Student: The target is a lipocalin from Ascaridoidea: MRMLLASIICLMMVLESSSPCKIMLTIISKTVNPFLFQAIVPAIRVKTAITEFVYKEQTRVTVVEGMKCHEKRWILKTWKKLGSQWVAAKERRMKLDGNGRLNITVFDNYVPILYSRMGIVCSFGPC

The starting nanobody, numbered sequentially like the target, is: EVQLVESGGGLVQPGGSLRLSCAASGRTSSDYNLGWYRQAPGKGRELVAGIEWADGDTGYADSVKGRFTISRDNAKNTLYLQMNSLRPEDTAVYYCAFSRLVKVGGIYTSIYYWGQGTLVTVSS

In silico complex, binder last:
């Protein structure tokens, strides 16, 4: 009974209260191709700064912090370079939440891949 | 306004060394792709070395790995390129640069800011 009540209370807290999230995103280029990257977190109305990558192994770190980050799918976007302009390349959508670190790697096909994670729950998409 | 001034180029024998400097003003912390580029006669401009201003993370073209070192001095707002074991094929005009991302007519566009360049000639 106490374990069942604790499980119900925990489940209800997740359903009724805000669930804090703090996720350190590390974006890693594994391509010589230039690209832009942005993460969009609709549940908390956050868009990360759009960041430009131009050399292989380039990394950038950003932090997403808020409440109920998993309520809507995150959108991970890349753009590829055509001359001086950037055109949409790839999108990935998934639910992410938790407190921890997430490494996202971009290869020659511009697809953002969840390479590794710690303390992060991922569901409803390519995990 | 944005100003980039390169210095340190010159004539050097193969196997020699040079250190290039780039004094930058008007740059912001959101500017990207700080680095050194070079352009040999009759060729396109190519990235030689890049550096992340905040954490000092670096990347190099394969043709210069192990010979060139990029660094920065945040207090002086200055970018450096140490070039060792120079070869005749390193002969080029060297430019420092950064890019600023803007949105023009709904499309993201990179605007590159370049210095005037400094000539490096490697010959016996």
């Amino acid at each position: 009974m106490r374990m069942l009540l604790a499980s119900i209370i925990c489940l209800m807290m997740v359903l009724e209260s805000s669930s804090p999230c703090k996720i350190m995103l590390t974006i890693i280029s594994k391509t010589v191709n230039p690209f832009l990257f942005q993460a969009i977190v609709p549940a908390i109305r956050v868009k990360t700064a759009i960041t430009e990558f131009v050399y292989k192994e380039q990394t950038r770190v950003t932090v997403v912090e808020g409440m109920k980050c998993h309520e809507k799918r995150w959108i991970l976007k890349t753009w590829k370079k055509l001359g001086s302009q950037w055109v949409a390349a790839k999108e990935r959508r998934m639910k992410l939440d938790g407190n921890g670190r997430l490494n996202i790697t971009v290869f020659d096909n511009y697809v953002p891949i969840l390479y590794s994670r710690m303390g992060i729950v991922c569901s409803f998409g390519p995990c | 306004e944005v100003q980039l001034v390169e210095s340190g180029g010159g004539l050097v024998q193969p196997g020699g060394s040079l250190r290039l400097s780039c004094a930058a003003s008007g740059r912001t912390s959101s500017d990207y792709n700080l680095g050194w580029y070079r352009q040999a006669p009759g060729k396109g401009r190519e990235l030689v070395a890049g550096i992340e201003w905040a954490d000092g993370d670096t990347g190099y073209a394969d043709s210069v790995k192990g010979r060139f070192t990029i660094s920065r001095d945040n207090a002086k707002n200055t970018l450096y390129l140490q070039m060792n074991s120079l070869r005749p094929e390193d002969t080029a005009v060297y430019y420092c640069a950064f890019s600023r991302l803007v949105k023009v007519g709904g499309i993201y566009t990179s605007i590159y800011y370049w210095g005037q360049g400094t000539l490096v000639t490697v010959s016996s």

Tutor: Every structure and binding outcome here is predicted by computer rather than measured.

Student: The first mutant has histidine in place of the binder's Asn33, which hydrogen-bonds to target Glu52 and touches Val54, and asparagine in place of Ile107, which rests on target Gln85. True or false: it binds less tightly than the starting sequence.

Tutor: True, it is predicted to bind far less tightly, with no reliable pose. Either a bulkier CDR1 residue or a lost hydrophobic contact in CDR3 could be responsible. The parent sequence, our best so far, remains the starting one.

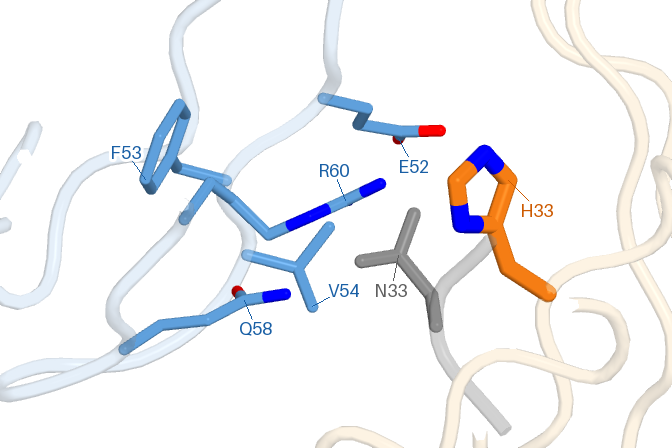
Histidine in place of Asn33 near target Glu52 and Val54, with the old side chain gray, the new one orange and target residues blue. Each close-up shows one of several predicted models, with close polar atoms joined by dashes; the text counts only contacts that most of the models share.

Student: The binder's Gly59, in CDR2, just grazes target Tyr55. True or false: isoleucine in its place would favor binding.

Tutor: False; it is predicted to disfavor binding, and no convincing complex emerges. A branched side chain may need room that only glycine leaves.

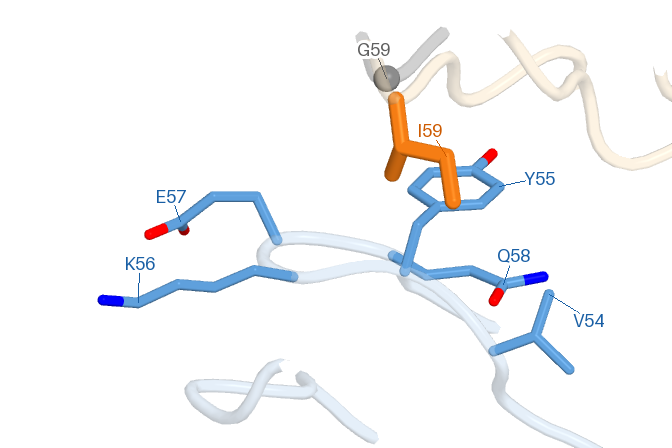
Isoleucine in place of Gly59, overlaid on the parent's pose near target Val54, Tyr55 and Lys56.

Student: Ala54, also in the binder's CDR2, has no lasting target contact. With valine in its place, is binding tightened or loosened?

Tutor: Loosened, by the look of the prediction, and the pose becomes uncertain. The contacts don't explain why.

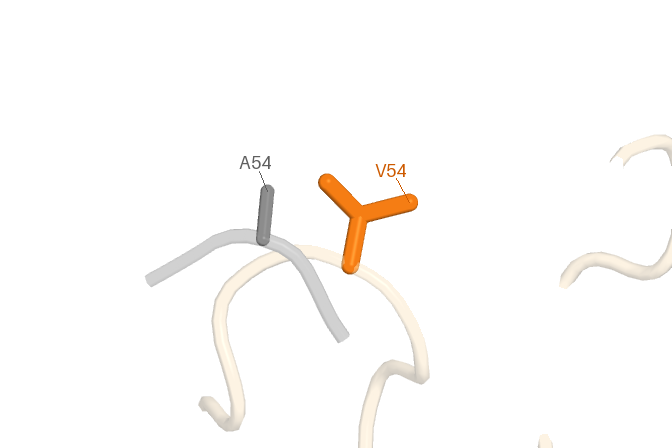
Valine in place of Ala54, with no target residue close enough to draw.

Student: The binder's Tyr32, in CDR1, hydrogen-bonds to the backbone of target Ile50 and lies against Thr51, Glu52 and Arg60. Its Asp55, in CDR2, has no stable contact. Does histidine in place of Tyr32, with asparagine in place of Asp55, leave binding unchanged?

Tutor: No, predicted binding goes up, and this becomes the parent sequence. His32 only brushes target Arg60 and Asn55 still has no steady partner, but the binder's Asn33 gains a hydrogen bond to the backbone of target Glu52. A smaller neighbor may let it settle closer, though neither mutation can be credited alone.

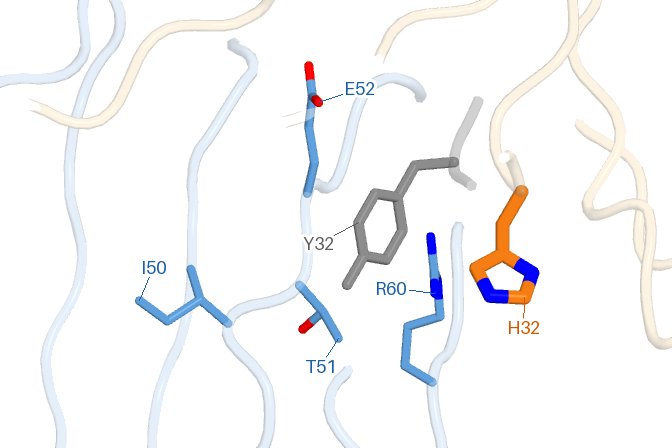
Histidine in place of Tyr32 beside target Ile50, Thr51, Glu52 and Arg60.

Student: In this parent's CDR3, Thr109 touches target Ser84, while Tyr112 lies against target Lys81 and hydrogen-bonds to it. True or false: isoleucine in place of Thr109, with leucine in place of Tyr112, weakens binding.

Tutor: True, the predicted loss is large, and the binder finds no dependable position. Both mutations remove hydroxyls beside polar target residues, and leucine cannot make the tyrosine's hydrogen bond, but their effects can't be separated.

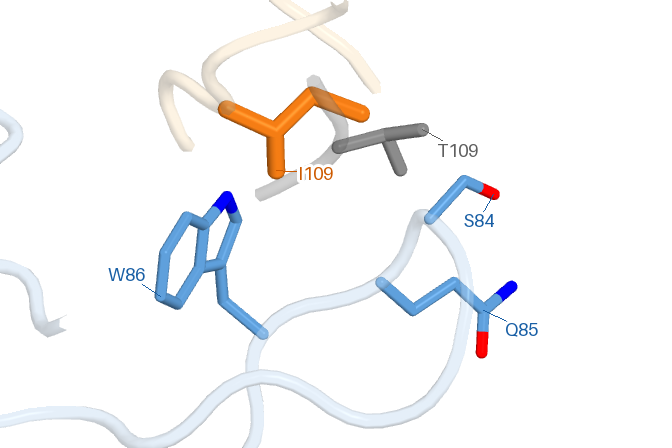
Isoleucine in place of Thr109, overlaid on the parent's pose near target Ser84, Gln85 and Trp86.

Student: Next comes asparagine in place of the binder's Gly59, at the fringe of target Tyr55, and phenylalanine in place of Leu101, a CDR3 residue nestled against target Leu36 and Ile50. True or false: the pair would favor binding.

Tutor: False; it is expected to disfavor binding strongly, with no trustworthy pose. Both side chains grow, so crowding at either site is plausible.

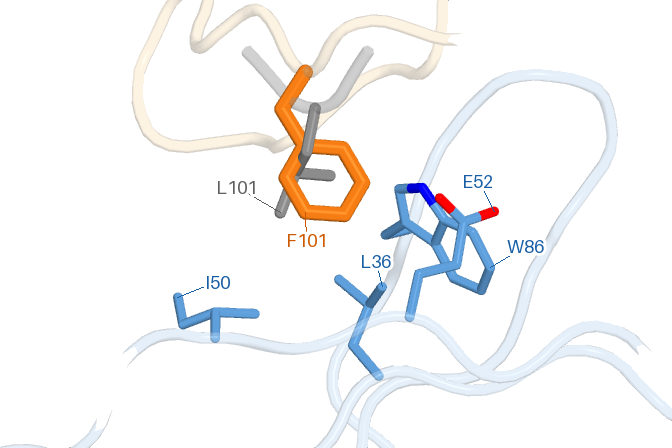
Phenylalanine in place of Leu101 near target Leu36, Ile50 and Trp86.

Student: Tyr108, in CDR3, packs against target Leu36, Ile50, Trp79 and Trp86, and pairs backbone to backbone with Trp86. With isoleucine in its place, is binding tightened or loosened?

Tutor: Loosened, according to the prediction. Isoleucine keeps the backbone bond and the other packing but misses Ile50. Elsewhere, the binder's His32 picks up target Thr51, while its Asn33 loses bonds to target Glu52 and Gln58, and its Thr109 leaves target Ser84. The broad aromatic ring probably fills this hydrophobic patch better.

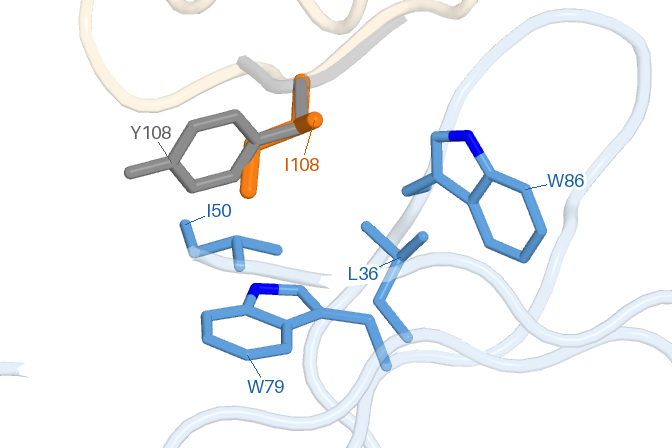
Isoleucine in place of Tyr108 among target Leu36, Ile50, Trp79 and Trp86.

Student: The binder has its own Glu52, in CDR2, forming a salt bridge with target Arg60. Does aspartate in its place leave binding unchanged?

Tutor: No, computed binding goes up, so Asp52 joins the parent sequence. The salt bridge survives, although the binder's Asn33 loses touch with target Val54. Being one carbon shorter, aspartate may hold the same charge in position with less flexibility to give up.

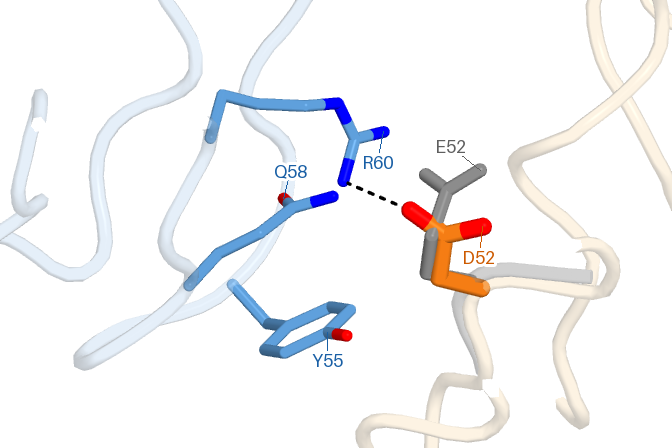
Aspartate in place of the binder's Glu52 near target Tyr55, Gln58 and Arg60.

Student: The binder's Asn33 now hydrogen-bonds to target Gln58, Arg60 and the Glu52 backbone, while its Thr58, in CDR2, skims target Tyr55. True or false: tyrosine in place of Asn33, with alanine in place of Thr58, gives looser binding.

Tutor: True, the modelled binding is looser. Tyr33 touches target Val54 but makes none of those hydrogen bonds, Ala58 still skims Tyr55, and the binder's Tyr112 gains a bond to target Glu52. Losing the compact amide's network is the likelier cause, although the mutations come together.

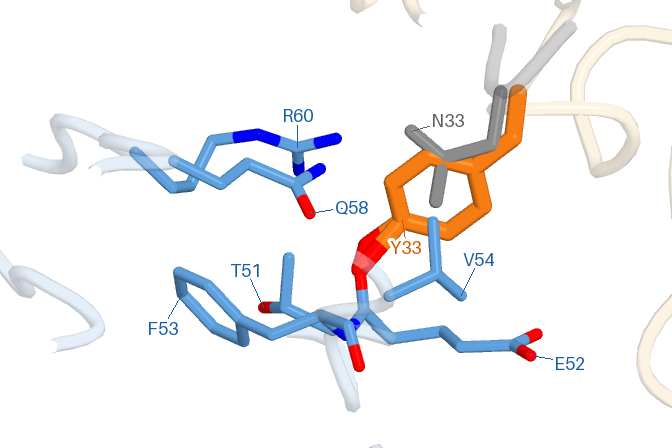
Tyrosine in place of Asn33 near target Glu52, Val54, Gln58 and Arg60.

Student: Back to the binder's Leu101, against target Leu36 and Ile50. True or false: tyrosine in its place would favor binding.

Tutor: False; predicted binding falls sharply, and no clear pose remains. This mutation stands alone, suggesting that the site suits leucine's size and shape better than a long, rigid ring.

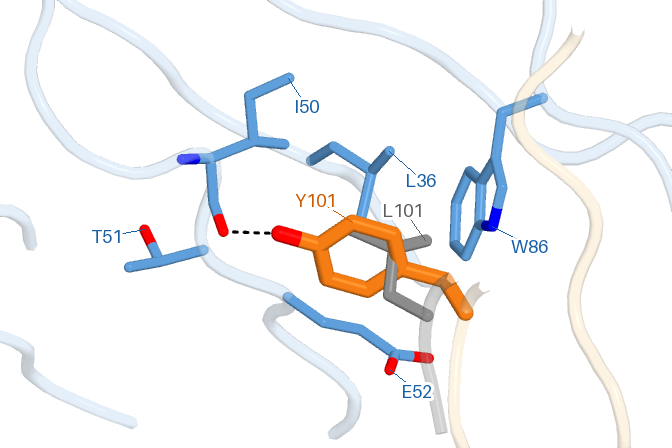
Tyrosine in place of Leu101 near target Leu36, Ile50 and Trp86.

Student: Ser110, in CDR3, hydrogen-bonds to target Glu52 and Trp86, and its backbone pairs with that of target Ser84. With threonine in its place, is binding tightened or loosened?

Tutor: Loosened, in the prediction. Threonine keeps all those bonds, but the binder's Ser99 loses its own to target Glu52. The extra methyl may nudge this polar cluster out of alignment.

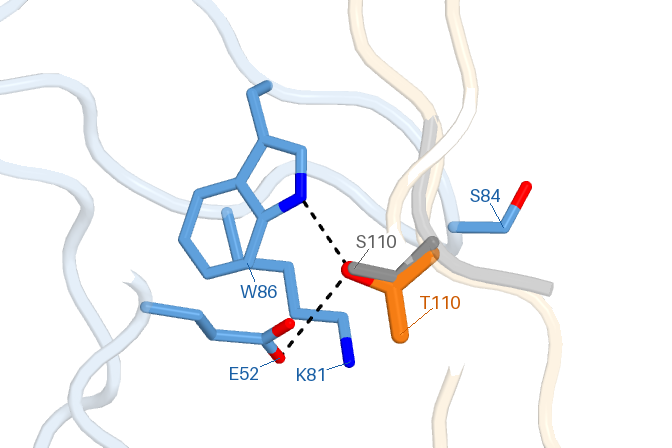
Threonine in place of Ser110 near target Glu52, Ser84 and Trp86.

Student: Does methionine in place of that Ser110, the partner of target Glu52, Ser84 and Trp86, leave binding unchanged?

Tutor: No, expected binding goes far down, without a credible pose. Methionine lacks the hydroxyl and probably needs more room than the site offers.

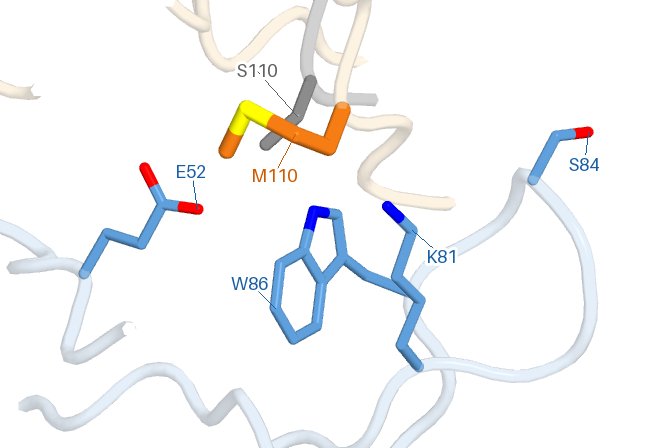
Methionine in place of Ser110 near target Glu52, Lys81 and Trp86.

Student: Take serine in place of the binder's Thr58, which hardly meets target Tyr55, and aspartate in place of Leu101, which contacts target Leu36 and Ile50. True or false: this mutant binds less tightly than the parent sequence.

Tutor: True, much less tightly in the prediction, with no settled pose. Burying a charge against hydrophobic residues is costly, so I suspect the aspartate, though the serine could contribute.

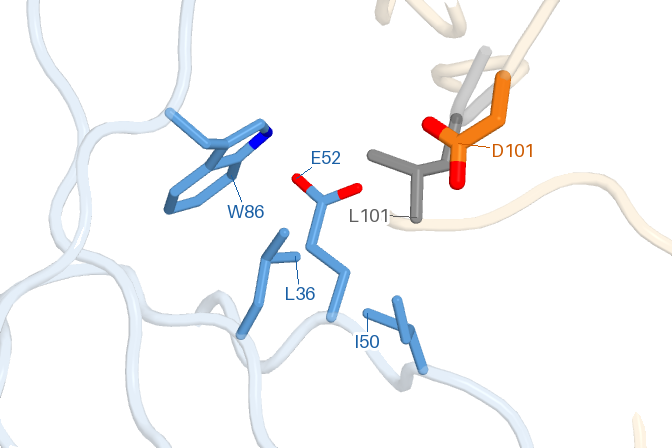
Aspartate in place of Leu101, overlaid on the parent's pose near target Leu36, Ile50 and Glu52.

Student: The binder's Tyr112 hydrogen-bonds to target Lys81. True or false: aspartate in its place would favor binding.

Tutor: False; it is predicted to disfavor binding heavily, and the pose is unreliable. Aspartate could pair with a lysine in principle, but it may be too short here, and target Glu52 nearby may repel it.

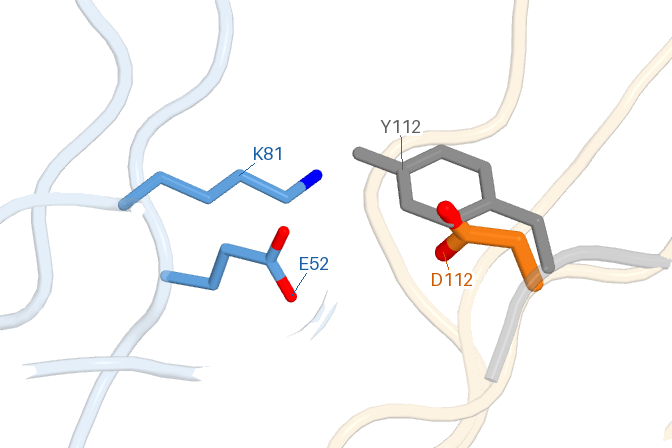
Aspartate in place of Tyr112, overlaid on the parent's pose near target Glu52 and Lys81.

Student: Ser99, in CDR3, hydrogen-bonds to target Glu52. With glutamate in its place, is binding tightened or loosened?

Tutor: Loosened, by the look of the computed result. The glutamate forms a salt bridge with target Lys81 but presses against the like-charged target Glu52, which also loses its bond to the binder's Ser110. Repulsion and lost hydrogen bonds seem to outweigh the new bridge.

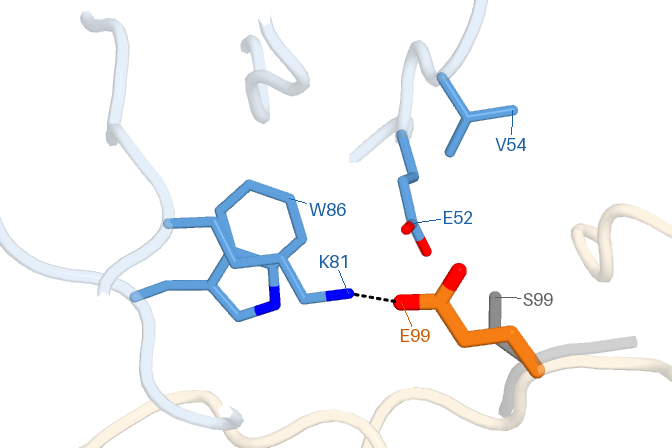
Glutamate in place of Ser99 near target Glu52 and Lys81.

Student: Asp57, in CDR2, makes a backbone hydrogen bond to target Tyr55. Does serine in its place leave binding unchanged?

Tutor: No, predicted binding goes up, and Ser57 enters the parent sequence. The backbone bond stays. The binder's Asp52 adds a backbone bond to target Tyr55 and packs against Arg60, and its Asn33 regains target Val54. A smaller, neutral residue may let the loop sit closer.

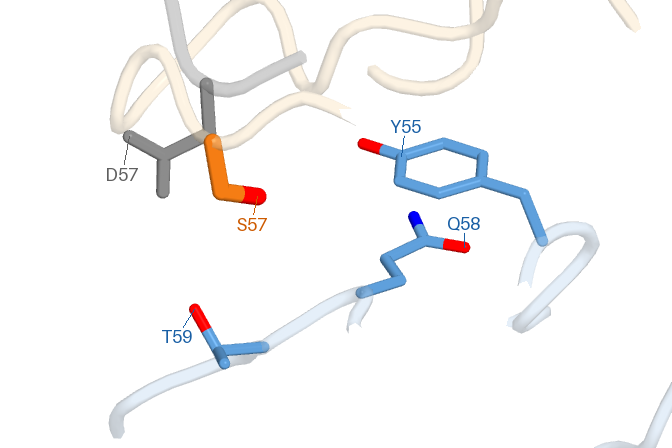
Serine in place of Asp57 near target Tyr55, Gln58 and Thr59.

Student: The binder's Ser110 still bonds to target Glu52, Trp86 and Ser84. True or false: lysine in its place weakens binding.

Tutor: True, the prediction is far weaker binding and no well-defined pose. Lysine could complement Glu52, but target Lys81 is also close. As with threonine and methionine, extra bulk is a likely problem.

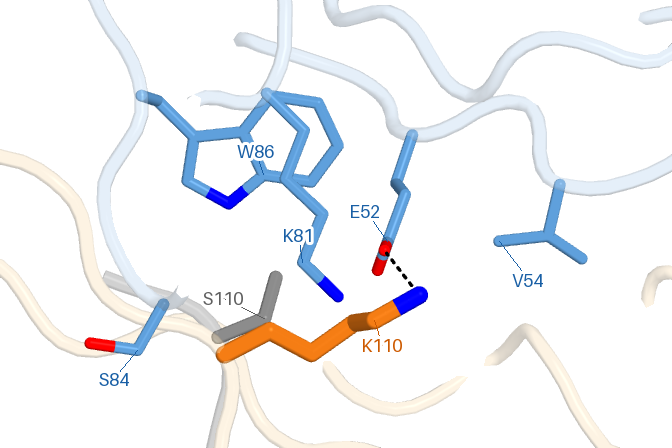
Lysine in place of Ser110 near target Glu52, Lys81 and Trp86.

Student: Which sequence is best overall?

Tutor: The one carrying His32, Asp52, Asn55 and Ser57. It is predicted to bind far better than the start, with moderate confidence in its interface: EVQLVESGGGLVQPGGSLRLSCAASGRTSSDHNLGWYRQAPGKGRELVAGIDWANGSTGYADSVKGRFTISRDNAKNTLYLQMNSLRPEDTAVYYCAFSRLVKVGGIYTSIYYWGQGTLVTVSS

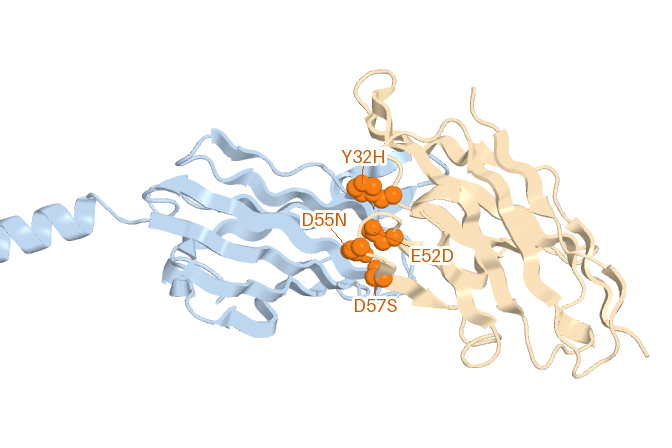
The final complex, with the target pale blue, the binder pale orange and side chains that differ from the start as orange spheres.

Student: What does this target want from a binder?

Tutor: The predictions favor leucine at binder position 101 and an aromatic tyrosine at 108, covering the hydrophobic patch of target Leu36, Ile50, Trp79 and Trp86. They favor small hydroxyls at 99 and 110 for target Glu52, and tyrosine at 112 to reach Lys81. Backbone bonds from 108 and 110 hold CDR3 along target Ser84 to Trp86.

Around target Gln58 and Arg60, they favor a compact amide at binder position 33 and aspartate at 52. Target Tyr55 rests against the binder's framework Leu47, with small, neutral Ser57 close by. His32 and Asn55 are supported only as a pair, with Asn55 bonding to the backbone of target Thr59 in the final complex.

They argue against enlarging binder positions 54, 59, 101 or 110, and against acidic side chains near target Glu52, even where Lys81 offers a salt bridge.